# Editing an antibody Fv against an MpsC domain protein

A valine in a loop near the target's N terminus stood out at this site, with four side chains of the starting antibody gathered around it. The target was a Na+-translocating membrane potential-generating system MpsC domain-containing protein from Bacillota.

Target sequence: MKHPGQMVSAEQLIERQIARLIKENIGKGPVSTEVKITEDLVVCCFEGYLTKAEELIIGSGYSEKIIEYRSRYVTQCISEIETILKEILNRKIKSFFPSWIPEKNLACWTIFLD

Starting Fv: VH: QVQLQESGPGLVKPSETLSLTCTVSGFTDNDYFIHWVRQAPGKGLEWLGVISLEGETEYNTPFTSRLTISVDTSKNQFSLKLSSVTAADTAVYYCARTKYLPFDHWGQGTLVTVSS VL: EIVLTQSPDFQSVTPKEKVTITCRASQSVNKLVHWYQQKPDQSPKLLIKHASALESGIPSRFSGSGSGTDFTLTINSLEAEDAATYYCQQGFSIPLTFGQGTKLEIK

Every structure and outcome here came from prediction, not from measurement. Antibody residues are marked heavy or light, and numbering is sequential along each chain.

## Round 1: heavy V50Y + light L32I

Heavy V50Y + light L32I ranked lower than the starting design, which remained the parent, or running best. Heavy V50 had rested against target V8, and light L32 against target L89, but the variant could not be placed confidently. A bulky tyrosine or a differently branched isoleucine may have spoiled the fit.

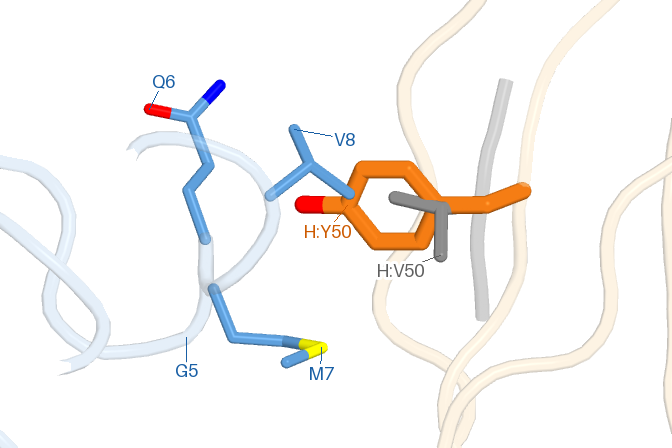
Heavy V50Y near target G5 to V8, with the old side chain gray, the new one orange and the target blue. Here and below, any dashes link polar atoms that lie close in one sampled model; the discussion ignores those that don't recur across predictions.

## Round 2: heavy D31S + heavy Y59R

Predicted binding was far weaker with heavy D31S + heavy Y59R. Heavy D31 had formed salt bridges with target R16 and R20, while heavy Y59 had no consistent contact. No reliable complex emerged, possibly because removing an acid and adding a base suited those arginines poorly.

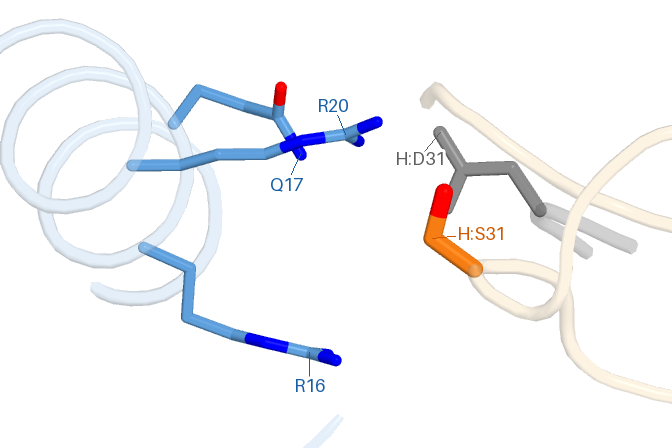
Heavy D31S beside target R16, Q17 and R20.

## Round 3: heavy Y100E

Heavy Y100E was predicted to be strongly deleterious. The tyrosine had lain against target Q17, E87 and I88, and without it the docking became uncertain. Glutamate probably gave up a broad packing surface while bringing a like charge toward target E87.

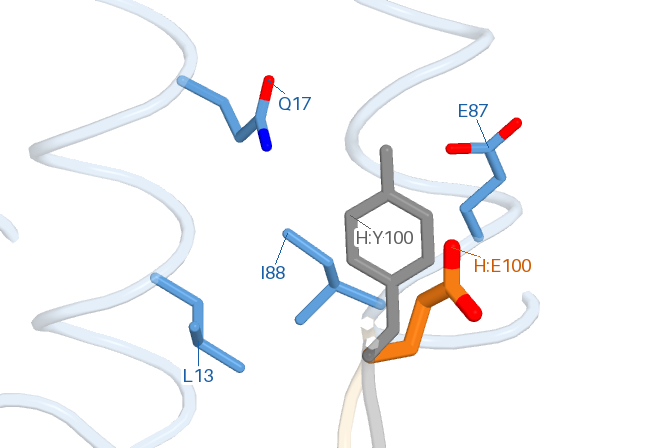
Heavy Y100E with target L13, Q17, E87 and I88.

## Round 4: heavy Y59W

Heavy Y59W was predicted to be neutral and was not kept. Neither aromatic ring touched the target consistently, so the swap presumably had little to alter.

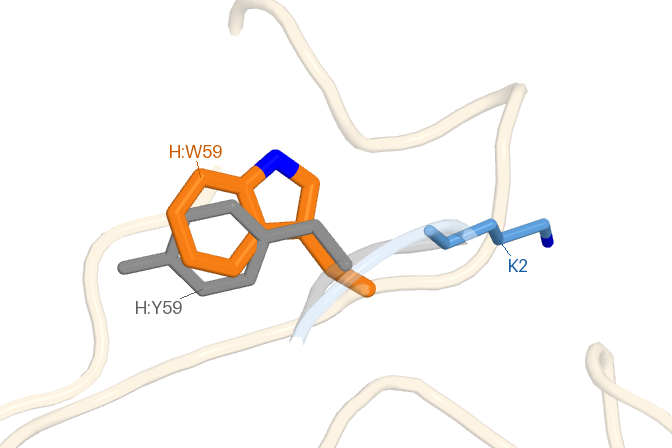
Heavy Y59W shown with target K2.

## Round 5: light L32W

Light L32W made the Fv far less likely to bind, by the model. Leucine had met target L89 in a simple aliphatic contact. The much larger indole may not have fitted there, though there was no dependable structure to check.

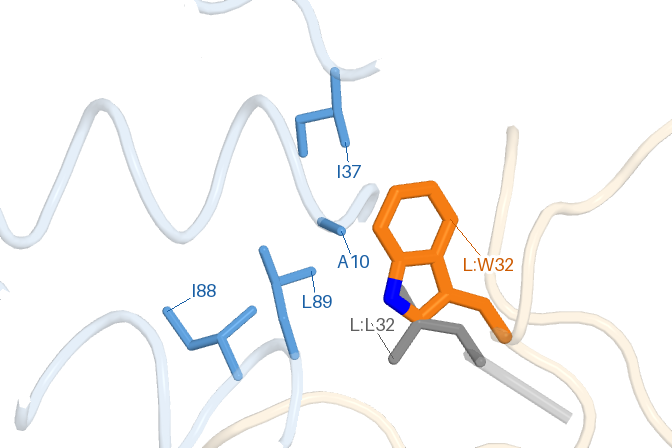
Light L32W among target A10, I37, I88 and L89.

## Round 6: heavy Y100F + light G91S

Heavy Y100F + light G91S ranked lower. The first edit removed the hydroxyl from the ring beside target Q17 and E87. The second added a side chain where glycine had grazed target V8, S9 and A10. With the placement uncertain, either lost polarity or crowding could have been responsible.

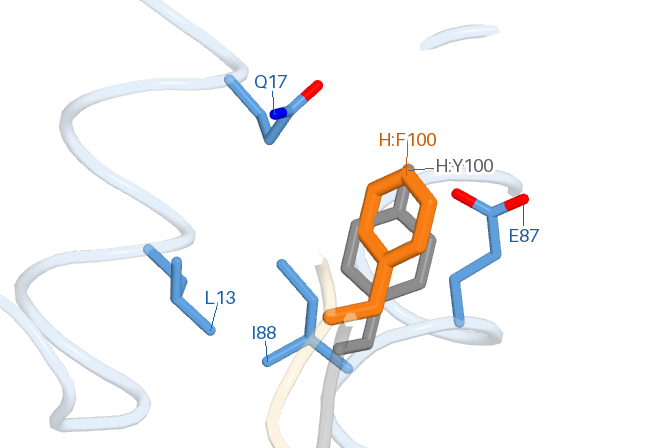
Heavy Y100F near target L13, Q17, E87 and I88.

## Round 7: heavy Y100H + light K31W

With heavy Y100H + light K31W, predicted binding was much weaker. Histidine offered target I88 a smaller, more polar ring, and tryptophan added bulk where lysine had only brushed target L89 and R91. The model settled on no clear arrangement, and the two effects could not be separated.

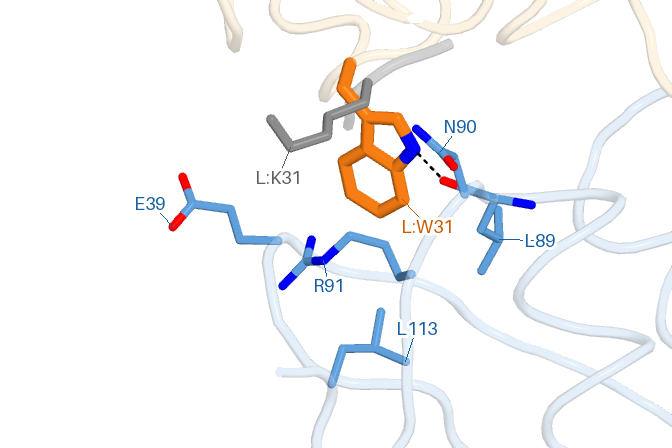
Light K31W with target E39, L89, N90 and R91.

## Round 8: light F92L + light S93A

Light F92L + light S93A was predicted to be deleterious. Light F92 had leaned on target I37 and shared a backbone hydrogen bond with target A10, while light S93 had scarcely reached target S9. Leucine could in principle keep a backbone bond, so the lost ring or hydroxyl seemed likelier causes, but no trustworthy complex was available.

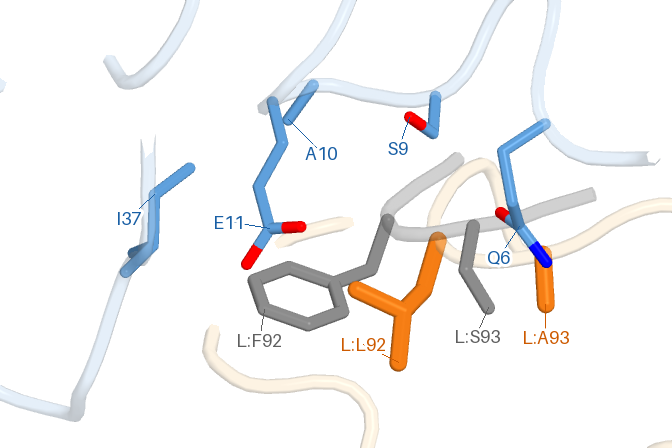
Light F92L + light S93A beside target S9, A10 and I37.

## Round 9: heavy D31S

Heavy D31S alone ranked lower. Uncharged serine could not replace the salt bridges to target R16 and R20, which probably explained the loss of a well-defined complex. The drop was smaller than in round 2, suggesting that heavy Y59R had carried its own cost, one the contacts did not explain.

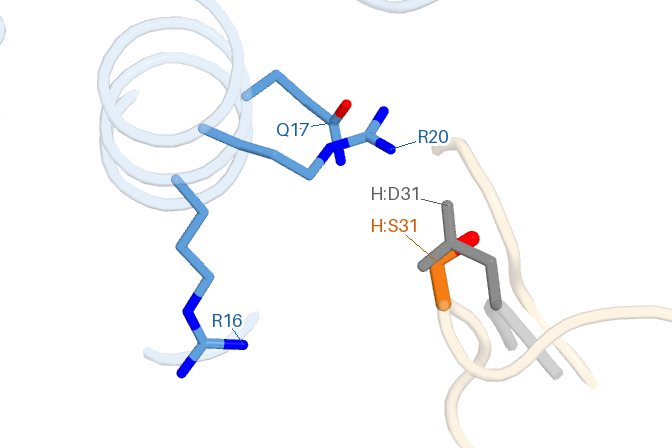
Heavy D31S near target R16, Q17 and R20.

## Round 10: heavy D31E + heavy V50F

The model rated heavy D31E + heavy V50F far less likely to bind. Glutamate kept the charge facing the target arginines but lengthened its reach, and phenylalanine put a ring beside target V8. As in round 1, an aromatic at heavy 50 coincided with uncertain docking, hinting at crowding, although neither round isolated it.

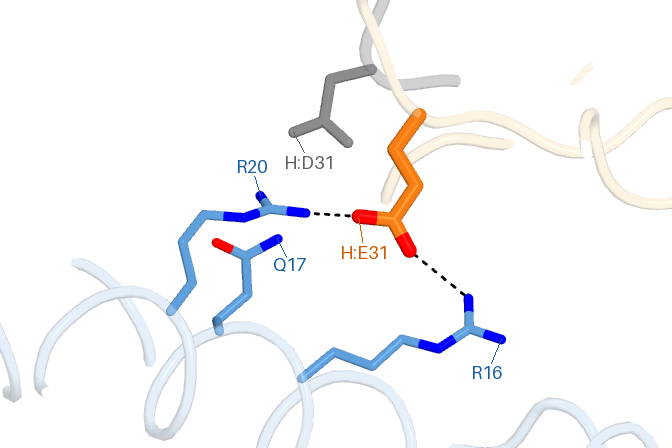
Heavy D31E with target R16, Q17 and R20.

## Round 11: heavy E54M + heavy Y100K

Predicted binding weakened with heavy E54M + heavy Y100K. Heavy E54 had held no lasting contact, whereas heavy Y100 had covered target Q17, E87 and I88. Lysine might have complemented target E87, but no convincing complex formed, perhaps because a flexible chain substituted poorly for a flat ring.

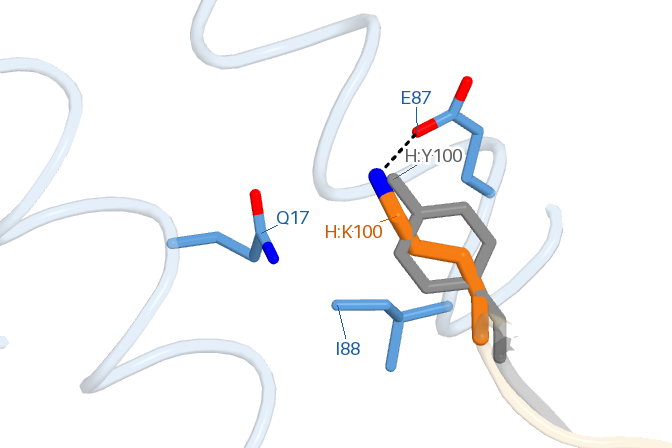
Heavy Y100K beside target Q17, E87 and I88.

## Round 12: heavy S52N + light N30L

Heavy S52N + light N30L ranked higher and became the parent. Heavy N52 reached target M7, where serine had made no regular contact. Light 30 traded hydrogen bonds with target R91 and the E39 backbone for packing against target I37 and T38. Heavy L101 also picked up target I88. The added packing may have helped, but neither edit could be credited alone.

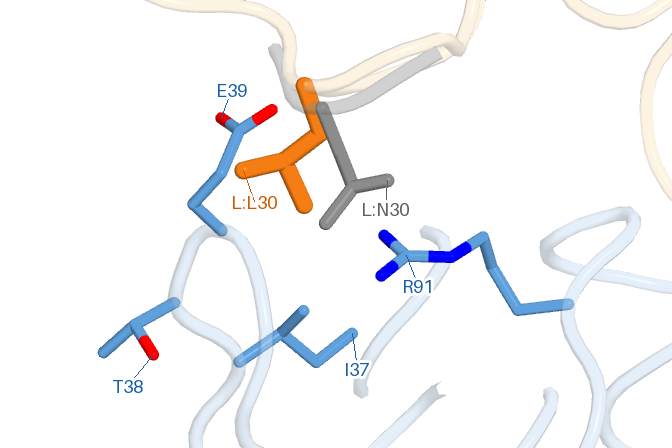
Light N30L with target I37, T38, E39 and R91.

## Round 13: light I94A

Predicted binding was far stronger with light I94A, which was carried forward. Isoleucine had pressed against target Q6 and V8, whereas alanine made a backbone hydrogen bond to target S9. Heavy Y100 gained a hydrogen bond to target E87, and light F92 regained its backbone bond with target A10. The smaller side chain probably let CDR-L3 settle closer to the target loop.

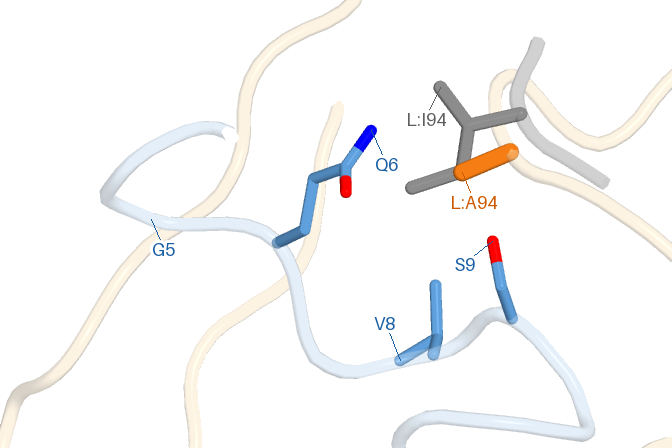
Light I94A beside target G5, Q6, V8 and S9.

## Round 14: light L30F + light A94V

Light L30F + light A94V ranked far lower. Phenylalanine kept leucine's contacts with target I37 and E39 and added T38. Valine touched target V8 but lost the backbone bond to target S9. Heavy Y100 also lost its bond to target E87, and heavy L101 its contact with target L13. Renewed branching at light 94 was a plausible cause, given round 13, though phenylalanine may have contributed.

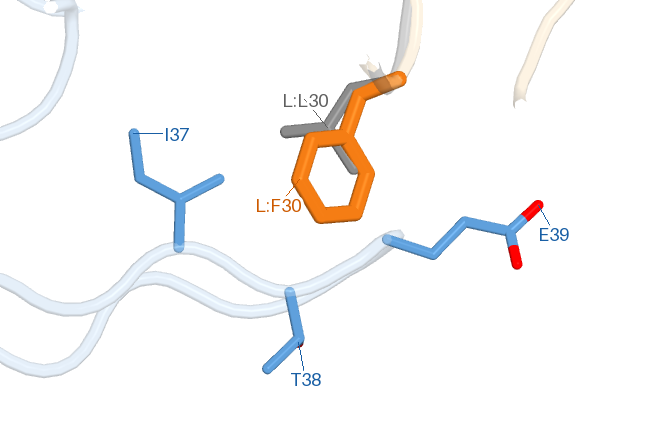
Light L30F near target I37, T38 and E39.

## Round 15: heavy L101G + light A53V

Heavy L101G + light A53V was predicted to be beneficial, and both edits entered the parent. Glycine gave up leucine's packing against target L13 and I88, only skimming L13, while light V53 made a faint new contact with target N90. Heavy Y100 lost its bond to target E87, but target R16 gained packing from heavy F33 and a salt bridge from heavy E54. Trimming CDR-H3 may have let the heavy chain resettle on the helix, although neither edit was tested alone.

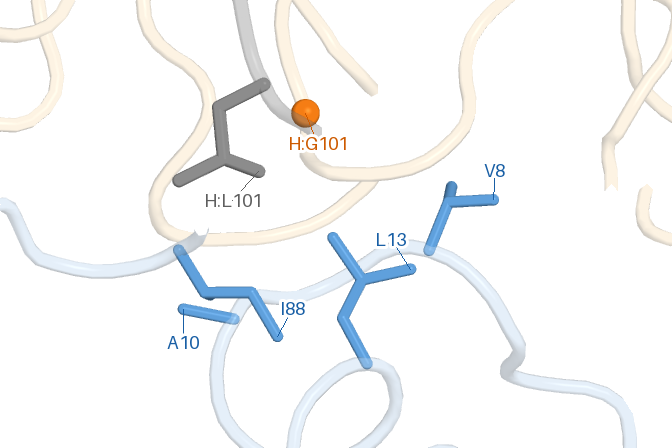
Heavy L101G among target V8, A10, L13 and I88.

## Round 16: heavy D31E + light L30N

Heavy D31E + light L30N ranked about level with the parent, which stayed. Heavy E31 held target R20 but let go of R16 and Q17. Light N30 replaced packing against target E39 with hydrogen bonds to target R91 and the T38 and E39 backbone. Target R16 lost heavy F33 and E54 but paired with heavy E56, and heavy E58 and Y100 gained hydrogen bonds. These exchanges apparently balanced.

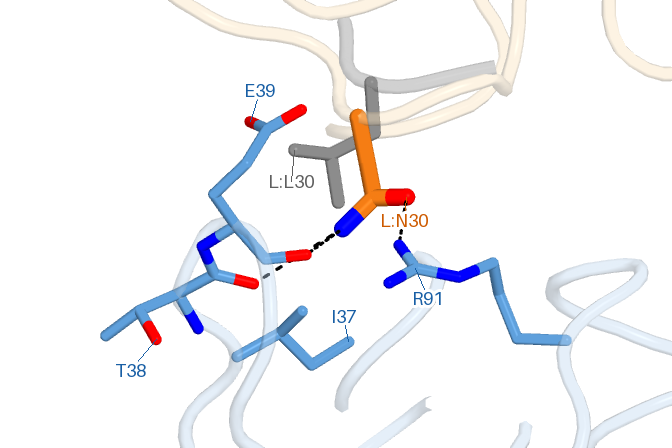
Light L30N beside target I37, T38, E39 and R91.

## Round 17: light V53Q + light A94S

Light V53Q + light A94S left predicted binding essentially unchanged and was not kept. Glutamine, like valine, hardly reached target N90. Serine lost the backbone bond and only brushed target V8 and S9, suggesting that small size at light 94 mattered more than that bond.

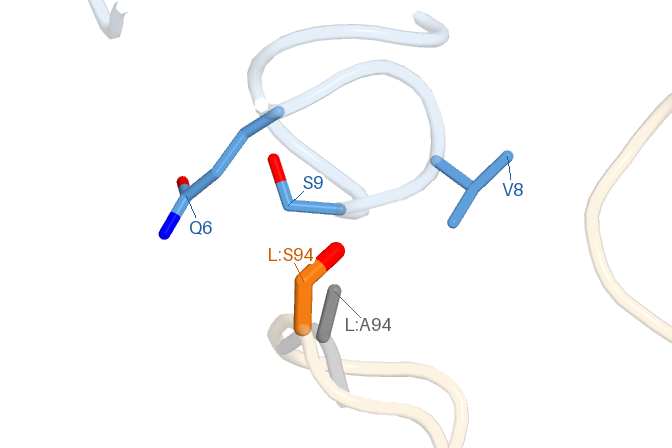
Light A94S with target Q6, V8 and S9.

## The overall best design

The round 15 design was the overall best and ranked far higher than the start. It carried heavy S52N + heavy L101G + light N30L + light A53V + light I94A.

Final Fv: VH: QVQLQESGPGLVKPSETLSLTCTVSGFTDNDYFIHWVRQAPGKGLEWLGVINLEGETEYNTPFTSRLTISVDTSKNQFSLKLSSVTAADTAVYYCARTKYGPFDHWGQGTLVTVSS VL: EIVLTQSPDFQSVTPKEKVTITCRASQSVLKLVHWYQQKPDQSPKLLIKHASVLESGIPSRFSGSGSGTDFTLTINSLEAEDAATYYCQQGFSAPLTFGQGTKLEIK

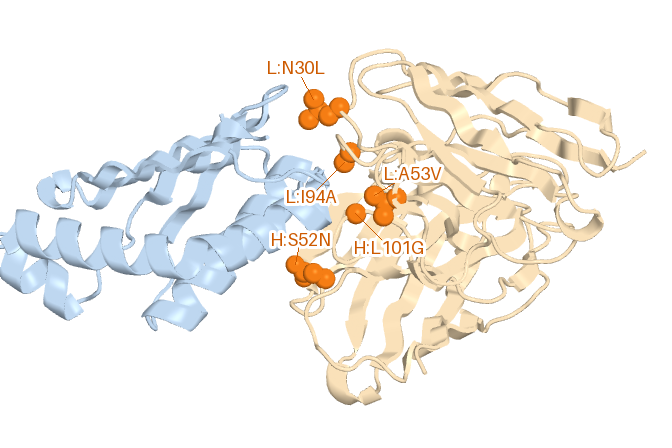
The final complex, with the target pale blue, the Fv pale orange and side chains that differ from the start as orange spheres.

## What this target wants from a binder

On the target helix, the predictions favored acids facing R16 and R20, supplied by heavy D31 and E54. They also favored tyrosine at heavy 100, against target Q17, E87 and I88. Every variant replacing it ranked lower, though only glutamate was tested alone.

Around the target's V8 loop, the favored design used heavy F33, H35, V50, N52 and E58 with light L96, while light F92 bonded to the backbone of target A10. The clearest gain came from a small side chain at light 94. Light L32 and H50 covered target E87 to N90, and light 30 appeared to accept leucine or asparagine.

The predictions argued against serine at heavy 31, tryptophan at light 32 and, with less certainty where edits were paired, aromatics at heavy 50 and branched side chains at light 94.